The starting design was a 120-residue nanobody (VHH) directed at a phosphoesterase from an unclassified Candidatus Altiarchaeales organism. The target sequence may represent one domain of that protein. All structures and binding effects described here were computed rather than measured, and may be mistaken.

Target sequence: MTKIGIISDTHIPTAAEEIPEPVLDEFSNVDEILHAGDFVSIEVLNILRDIAPTTGVKGNMDLFEVKMPAYRELKIGDLKIGLIHNAGSYRENPVKNPLNLAKSKGVDVLVYGHTHARFMKKIDDILLLNPGSPTSADSMGFMTAEICGKEIKVNIFEI

Starting nanobody: QVQLQESGGGLVQAGGSLRLSCAASGRTDDLAAMAWFRQTPGKEREFVAAIDWSDGSTLYADSVKGRLTISRGNAKNTVSLQMNVLKPDDTAVYYCAARVISGYDADDYWGQGTQVTVSS

Predicted complex (target, then binder):
């Protein structure tokens, strides 16, 4: 079983000065951390990497001394996980563009951010996960997940 | 592939105002954000403000909150920085930046900079 932390749109130091303590508490026991972009400072990445191996992607607002790709794929257990910041427009249909992107990449799970709006839905055996923002959203939050083989259990945390 | 042109810099007295503008041209279809940075001699380039091109949300450095305002300009693919209650410490070269995110790639583009000088 692999436990992962899932976070996005931290916007530090621009929206908040520090990573919220509940994030640090829950991530203290994870095996890996996924950050879907808009850190925005390299210090956020460094802090998370001191806790656990951290995979990040470049968001729209990230400040950039550090090169990061716009999209990454990981295999955790038997799941192929895509990580991207902006999965397309959500205003009219929050599912359509993320689902099409996940299908085009051939992933089992797509983790994304950008909207600052928490979203979780499973469609056509694809799990769409947006943890929202722990610092800069109407409903501040983050996620963890437990993966065993092809099974995944998502835990949602509100701040 | 994206060109940025800043304008509006110049000399202003302390307490005064300036409005900077930046226009992006070229391959702008996947424009993700535009931003302003500034740099004084002997120091690192410093973030000032950014605007997300898809939803219009803004971010500001603490040092400029309440005095500087970033917004989309009147012309297509244009960003503005309204600078009020200027101080001598605001003297710097102001750089426009644009981020394009396409597929697997994220690229940042920079303008040549425009000088802002605030005299006492």
């Amino acid at each position: 079983m692999t436990k992962i932390g899932i976070i996005s749109d931290t916007h530090i130091p621009t929206a908040a000065e520090e990573i919220p303590e509940p994030v640090l508490d829950e991530f203290s026991n994870v095996d890996e951390i996924l950050h879907a972009g808009d850190f925005v400072s390299i210090e956020v990445l460094n802090i998370l990497r001191d806790i656990a191996p951290t995979t990040g992607v470049k968001g729209n607002m990230d400040l950039f001394e550090v090169k990061m790709p716009a999209y990454r794929e990981l295999k955790i257990g038997d799941l192929k996980i895509g990580l991207i910041h902006n999965a397309g427009s959500y205003r009219e249909n929050p599912v359509k563009n993320p689902l099409n992107l996940a299908k085009s990449k051939g992933v089992d799970v797509l983790v994304y951010g950008h909207t600052h709006a928490r979203f979780m839905k499973k469609i056509d055996d694809i799990l769409l996960l947006n943890p929202g923002s722990p610092t800069s959203a109407d409903s501040m939050g983050f996620m963890t997940a437990e993966i065993c083989g092809k099974e995944i259990k998502v835990n949602i945390f509100e701040i | 592939q994206v060109q940025l042109q800043e304008s509006g810099g110049g000399l202003v007295q302390a307490g005064g105002s300036l409005r900077l503008s930046c226009a992006a041209s070229g391959r702008t279809d996947d424009l993700a954000a535009m931003a302003w940075f500034r740099q004084t001699p002997g120091k690192e380039r410093e973030f000032v403000a950014a605007i997300d091109w898809s939803d219009g949300s803004t971010l500001y450095a603490d040092s400029v909150k309440g005095r500087l305002t970033i917004s989309r300009g009147n012309a297509k693919n244009t960003v503005s920085l309204q600078m009020n209650v200027l101080k001598p410490d605001d003297t710097a070269v102001y750089y426009c930046a644009a981020r394009v995110i396409s597929g697997y790639d994220a690229d940042d583009y920079w303008g040549q900079g425009t000088q802002v000088t605030v005299s006492s």

Residues are numbered sequentially along each chain, not by an antibody scheme. The nanobody sat mainly on target loops, with all three CDRs meeting at target Asn60. Ala32 in CDR1 hydrogen-bonded to that residue through its backbone. In CDR2, Asp52 also bonded to it and lay against target Met61, while Leu59 rested on target Thr14. In CDR3, Arg99 bonded to the backbone of target Gly59, Asn60 and Asp62, Ile101 leaned on Asn60, and Tyr104 reached target Ala70, Tyr71 and the helical Lys105. Binder Ala106 and Asp108 met target Lys58, the latter through a salt bridge. Each mutant was built on, and compared with, the best design up to that point, termed the working design.

With A32G/D52N/D105F in place, the working design was predicted to remain the better binder. The mutant could not be placed reliably on the target, so its new contacts were unknown. It removed the methyl group of Ala32 beside target Asn60, neutralized Asp52 near target Asp38, and put an aromatic ring where Asp105 had only grazed target Ala70. The individual effects could not be separated.

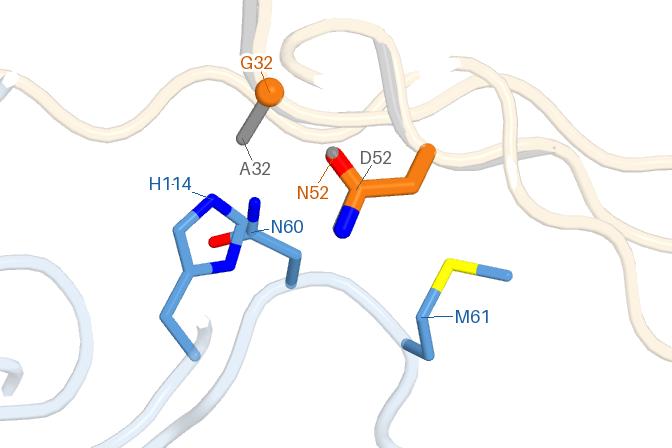
D52N and A32G overlaid on the starting pose near target Asn60, Met61 and His114, with old side chains in gray, new ones in orange and target residues in blue. Each close-up shows one of several predicted models, with close polar atoms joined by dashes; the discussion ignores those that don't recur across predictions.

Within the binder, A33L/D52Q decreased the predicted affinity, and no dependable pose emerged. Ala33 had lightly touched target Asn60 and Met61, the same residues that Asp52 engaged. Both substitutions lengthened a side chain facing this loop, so crowding was a plausible cause.

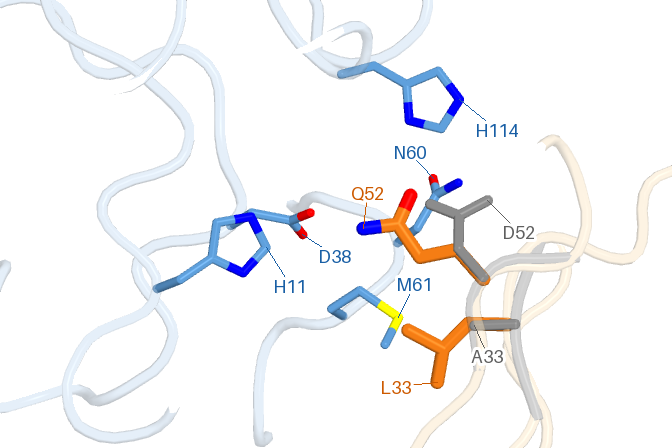
D52Q and A33L overlaid on the starting pose, with target Asp38, Asn60 and Met61.

D55Y/S57N/Y104N was expected to weaken binding and left the pose uncertain. Binder Asp55 had made no consistent contact, and Ser57 only brushed target Met61. Tyr104, however, had laid its ring against target Tyr71 and Lys105. A small amide cannot cover the same surface, which made Y104N the most obvious suspect, though it was not tested alone.

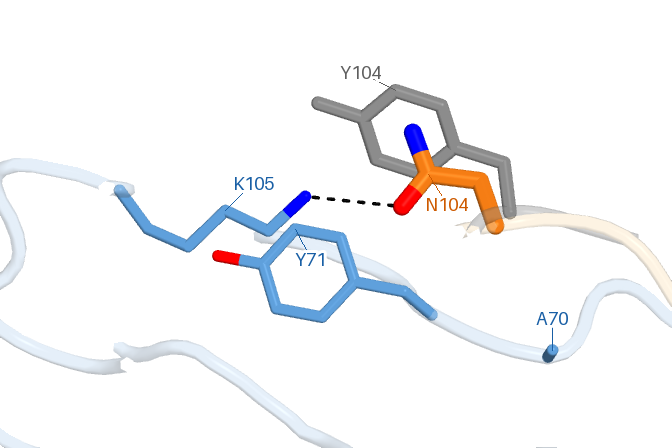
Y104N beside target Ala70, Tyr71 and Lys105.

The single substitution L59F tended to worsen binding in the predictions. Binder Leu59 had rested against target Thr14, whereas phenylalanine gave no well-defined complex. Since both side chains are hydrophobic, the difference probably lay in shape, with a broad, rigid ring fitting less well than the branched leucine.

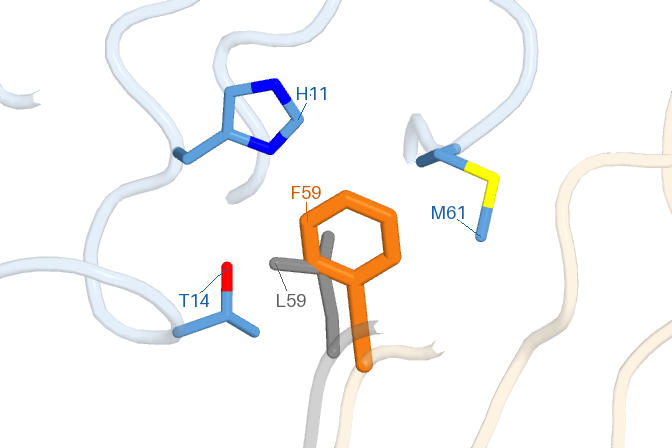
L59F with target His11, Thr14 and Met61.

When the binder was modified by A32N/D52H/A106S, its computed affinity fell and its position on the target became unclear. Ala32 and Asp52, both bonded to target Asn60, were replaced by bulkier residues, and Ala106 gained a hydroxyl where it had lain against target Lys58. Either crowding around Asn60 or the loss of a small nonpolar contact could have contributed.

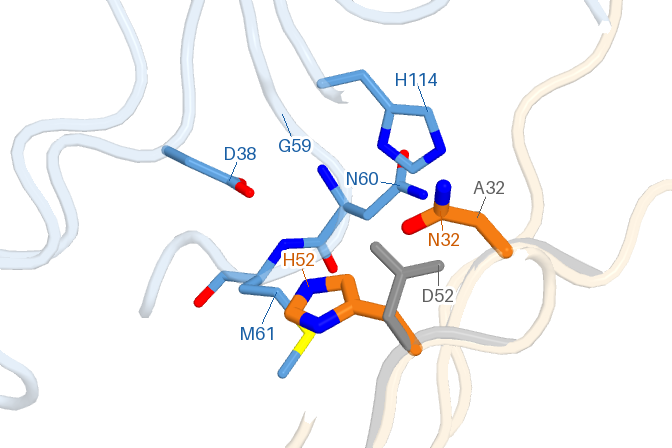
D52H and A32N overlaid on the starting pose, near target Asp38, Asn60, Met61 and His114.

Under A32I/R99H, modelled binding was worse, with no reliable pose. Despite the nearby positive charge of target Lys58, binder Arg99 had bonded to the backbone of the Gly59–Asp62 loop and packed against target Asn60 and Phe64. Histidine is too short to reproduce that reach and has fewer hydrogen-bond donors. Isoleucine at binder position 32 also added bulk beside Asn60.

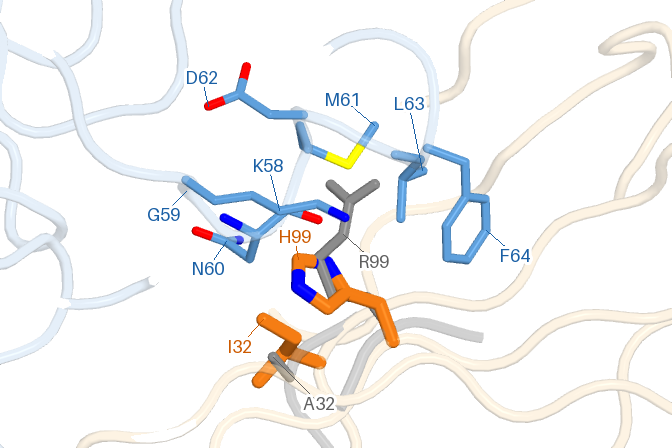
R99H and A32I along the target loop from Lys58 to Phe64.

Given S54Q/L59V/I101D, the working design was predicted to bind better than the mutant, which could not be positioned with confidence. Binder Ser54 had only skimmed target Asn60 and His114. The other substitutions shortened the side chain on target Thr14 and exchanged the hydrophobic Ile101, packed on target Asn60, for a carboxylate that would be costly to bury. None of these substitutions was carried forward, and the starting sequence remained the working design.

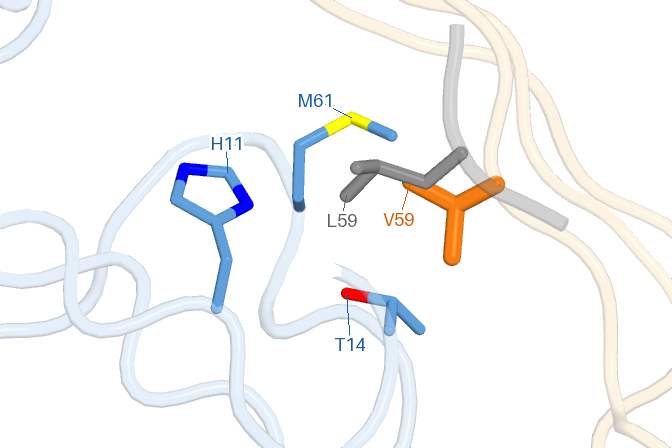
L59V with target His11, Thr14 and Met61.

Introducing D52N/Y104F increased the predicted affinity. Binder Asn52 kept the hydrogen bond to target Asn60 and the packing on Met61, while shedding the negative charge that had sat close to target Asp38. Phe104 gave up the tyrosine's hydrogen bond to target Lys105 and its backbone bond to Ala70. It still lay against target Tyr71 and Lys105, however, and now also contacted Ile84 and Leu101, a hydrophobic setting suited to a ring without a hydroxyl. Relief of repulsion and better packing were both plausible sources of the gain. The pair was retained as the new working design.

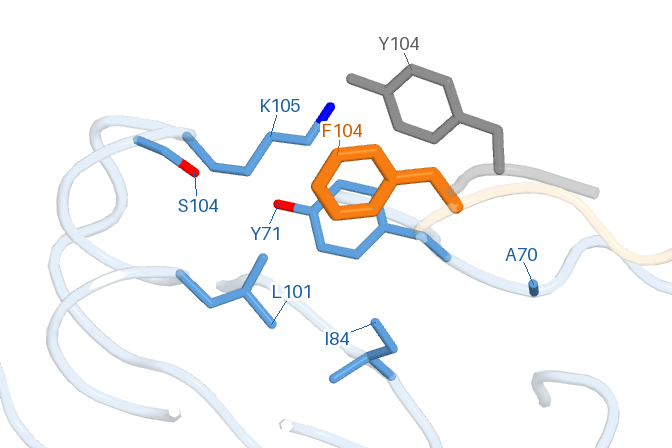
Y104F among target Ala70, Tyr71, Ile84, Leu101 and Lys105.

N52L was expected to weaken binding sharply, and the complex was no longer well defined. Leucine is close to asparagine in size but cannot make its side-chain hydrogen bond to target Asn60. Together with the glutamine and histidine mutants, this suggested that binder position 52 needed a side chain that was both short and polar.

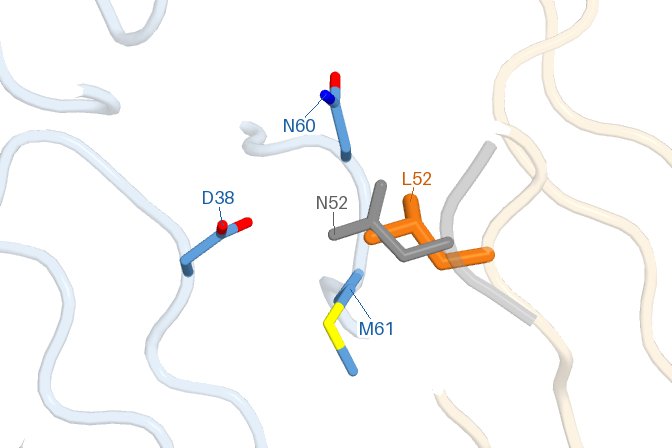
N52L near target Asp38, Asn60 and Met61.

The combination A32G/A97F/I101V tended to improve modelled binding. In the working design, binder Ala32 had packed on target Asn60, Ile101 on Gly59 and Ala97 on Phe64. The smaller Gly32 and Val101 only brushed Asn60, while Phe97 settled against target Leu63. Binder Phe47 joined it there and Ala50 gained contact with target Met61, as binder Ala35, Phe37 and Arg99 lost contact with target Phe64. Hydrophobic packing thus shifted toward Leu63, which may explain the gain, although no substitution was isolated. All three entered the working design.

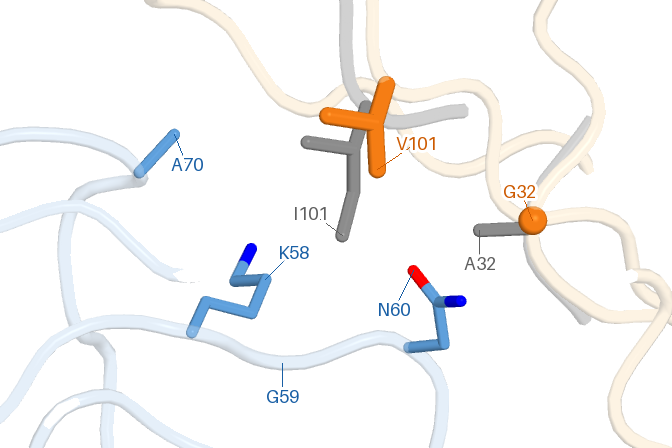
I101V and A32G with target Lys58, Gly59, Asn60 and Ala70.

Through G32S/L59V, the binder's computed affinity fell steeply, and no trustworthy pose remained. Serine added a polar side chain where Gly32 had lightly touched target Asn60, and valine shortened the reach of Leu59 toward target Thr14. L59V had also appeared in an earlier unfavorable mutant, but on both occasions it was accompanied by other substitutions.

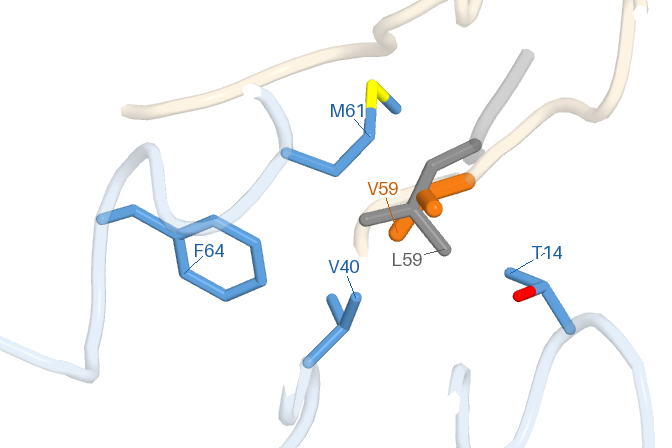
L59V with target Thr14, Val40, Met61 and Phe64.

Under L59R/R99Q, predicted binding was much worse and the placement was unreliable. A long, charged side chain replaced the leucine on target Thr14. Glutamine at binder position 99 removed the like-charge pairing with target Lys58, but also the guanidinium group that had bonded to the backbone of target Gly59 and Asp62. As with R99H, those bonds may have been worth more than the repulsion cost.

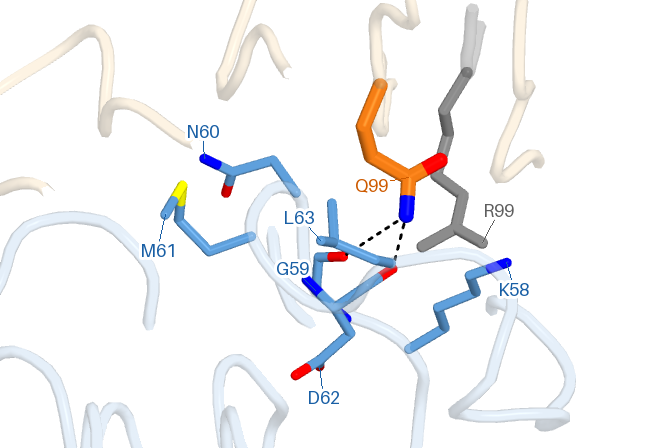
R99Q beside target Lys58, Gly59, Asn60 and Asp62.

Once G32R was made, the working design was predicted to be by far the better binder, and the mutant had no settled pose. The slight contact between Gly32 and target Asn60 evidently did not mean that there was room to spare. Every mutant with a residue larger than alanine here had fared poorly, and this single substitution supported the inference that space was tight.

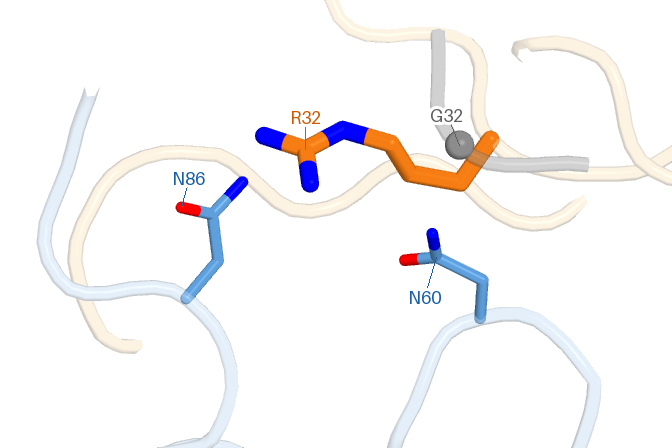
G32R near target Asn60 and Asn86.

In CDR2, S54I greatly increased the predicted affinity. Serine had only grazed target Asn60 and His114, whereas isoleucine packed against His114, probably because its branched hydrocarbon could cover the imidazole ring. The effect extended to CDR3, where binder Val101 gained packing on target His85 and a backbone hydrogen bond to Asn86. The gain came even though binder Asp108 lost its salt bridge to target Lys58 and framework Glu44 moved close to the similarly charged target Glu65. S54I was adopted into the working design.

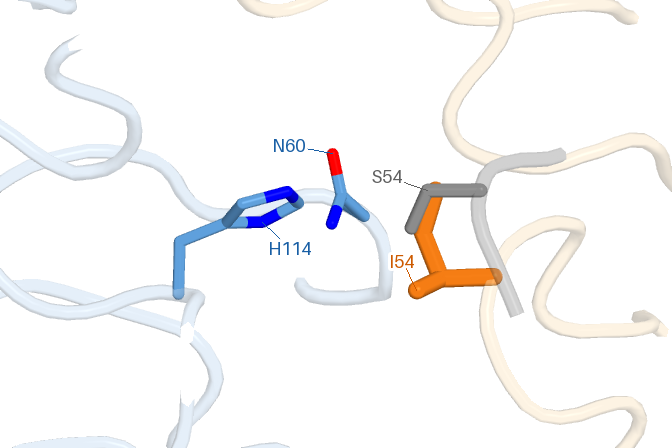
S54I with target Asn60 and His114.

S57G/G103N/F104N was expected to weaken binding substantially. Binder Gly57 still brushed target Met61 but no longer Thr14. Asn103 bonded to the backbone of target Gly88, replacing the backbone pairing of Gly103 with Asn86. Asn104 bonded to target Lys105 but lost the ring's packing on Tyr71, Ile84, Leu101 and Lys105. Binder Gly32 and Asn52 gained hydrogen bonds to target Asn60, and Val101 shifted from His85 to Asn60, while Ala50 and Ala106 lost their packing. The added polar contacts apparently did not compensate for the lost nonpolar ones, and the mutant was set aside.

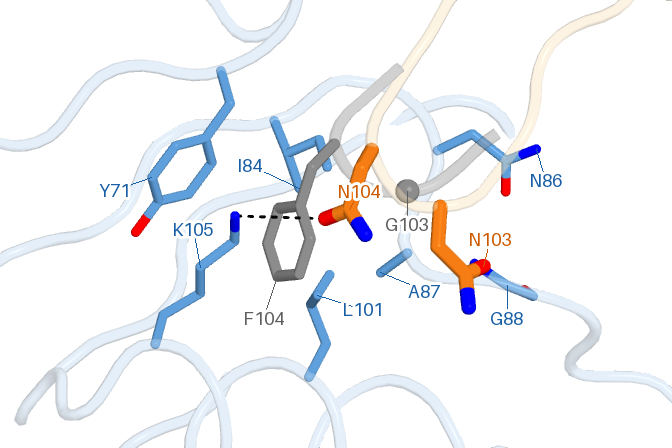
F104N and G103N with target Tyr71, Ile84, Asn86, Gly88, Leu101 and Lys105.

The best design overall carried A32G/D52N/S54I/A97F/I101V/Y104F. It was predicted to bind far better than the starting nanobody, with a confidently modelled interface.

Final nanobody: QVQLQESGGGLVQAGGSLRLSCAASGRTDDLGAMAWFRQTPGKEREFVAAINWIDGSTLYADSVKGRLTISRGNAKNTVSLQMNVLKPDDTAVYYCFARVVSGFDADDYWGQGTQVTVSS

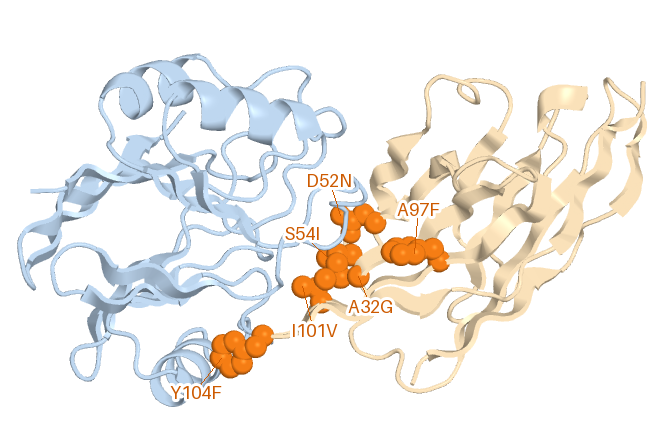
The final complex, with the target in pale blue, the binder in pale orange and the side chains that differ from the start as orange spheres.

Overall, the predictions favored hydrophobic contacts arranged around a few hydrogen bonds to the target backbone. The clearest single gain came from isoleucine at binder position 54, against target His114. The favored interface also placed phenylalanine at 104 among target Tyr71, Ile84, Leu101 and Lys105, and Phe97 with Phe47 on target Leu63. Leucine was preferred at binder position 59, where it finally rested on target Pro13. Binder Arg99 bonded to the backbone of target Gly59 and Asp62, while the backbones of Val101 and Gly103 engaged target Asn86. Position 32 suited glycine or alanine, and position 52, against target Met61, suited a short polar residue such as asparagine, although its bond to Asn60 was absent from the final model. The predictions argued against bulk at 32, a larger or nonpolar residue at 52, replacing Leu59 or Arg99, and trading the ring at 104 for a small amide. Neither the salt bridge to target Lys58 nor the removal of every like-charge pair appeared necessary.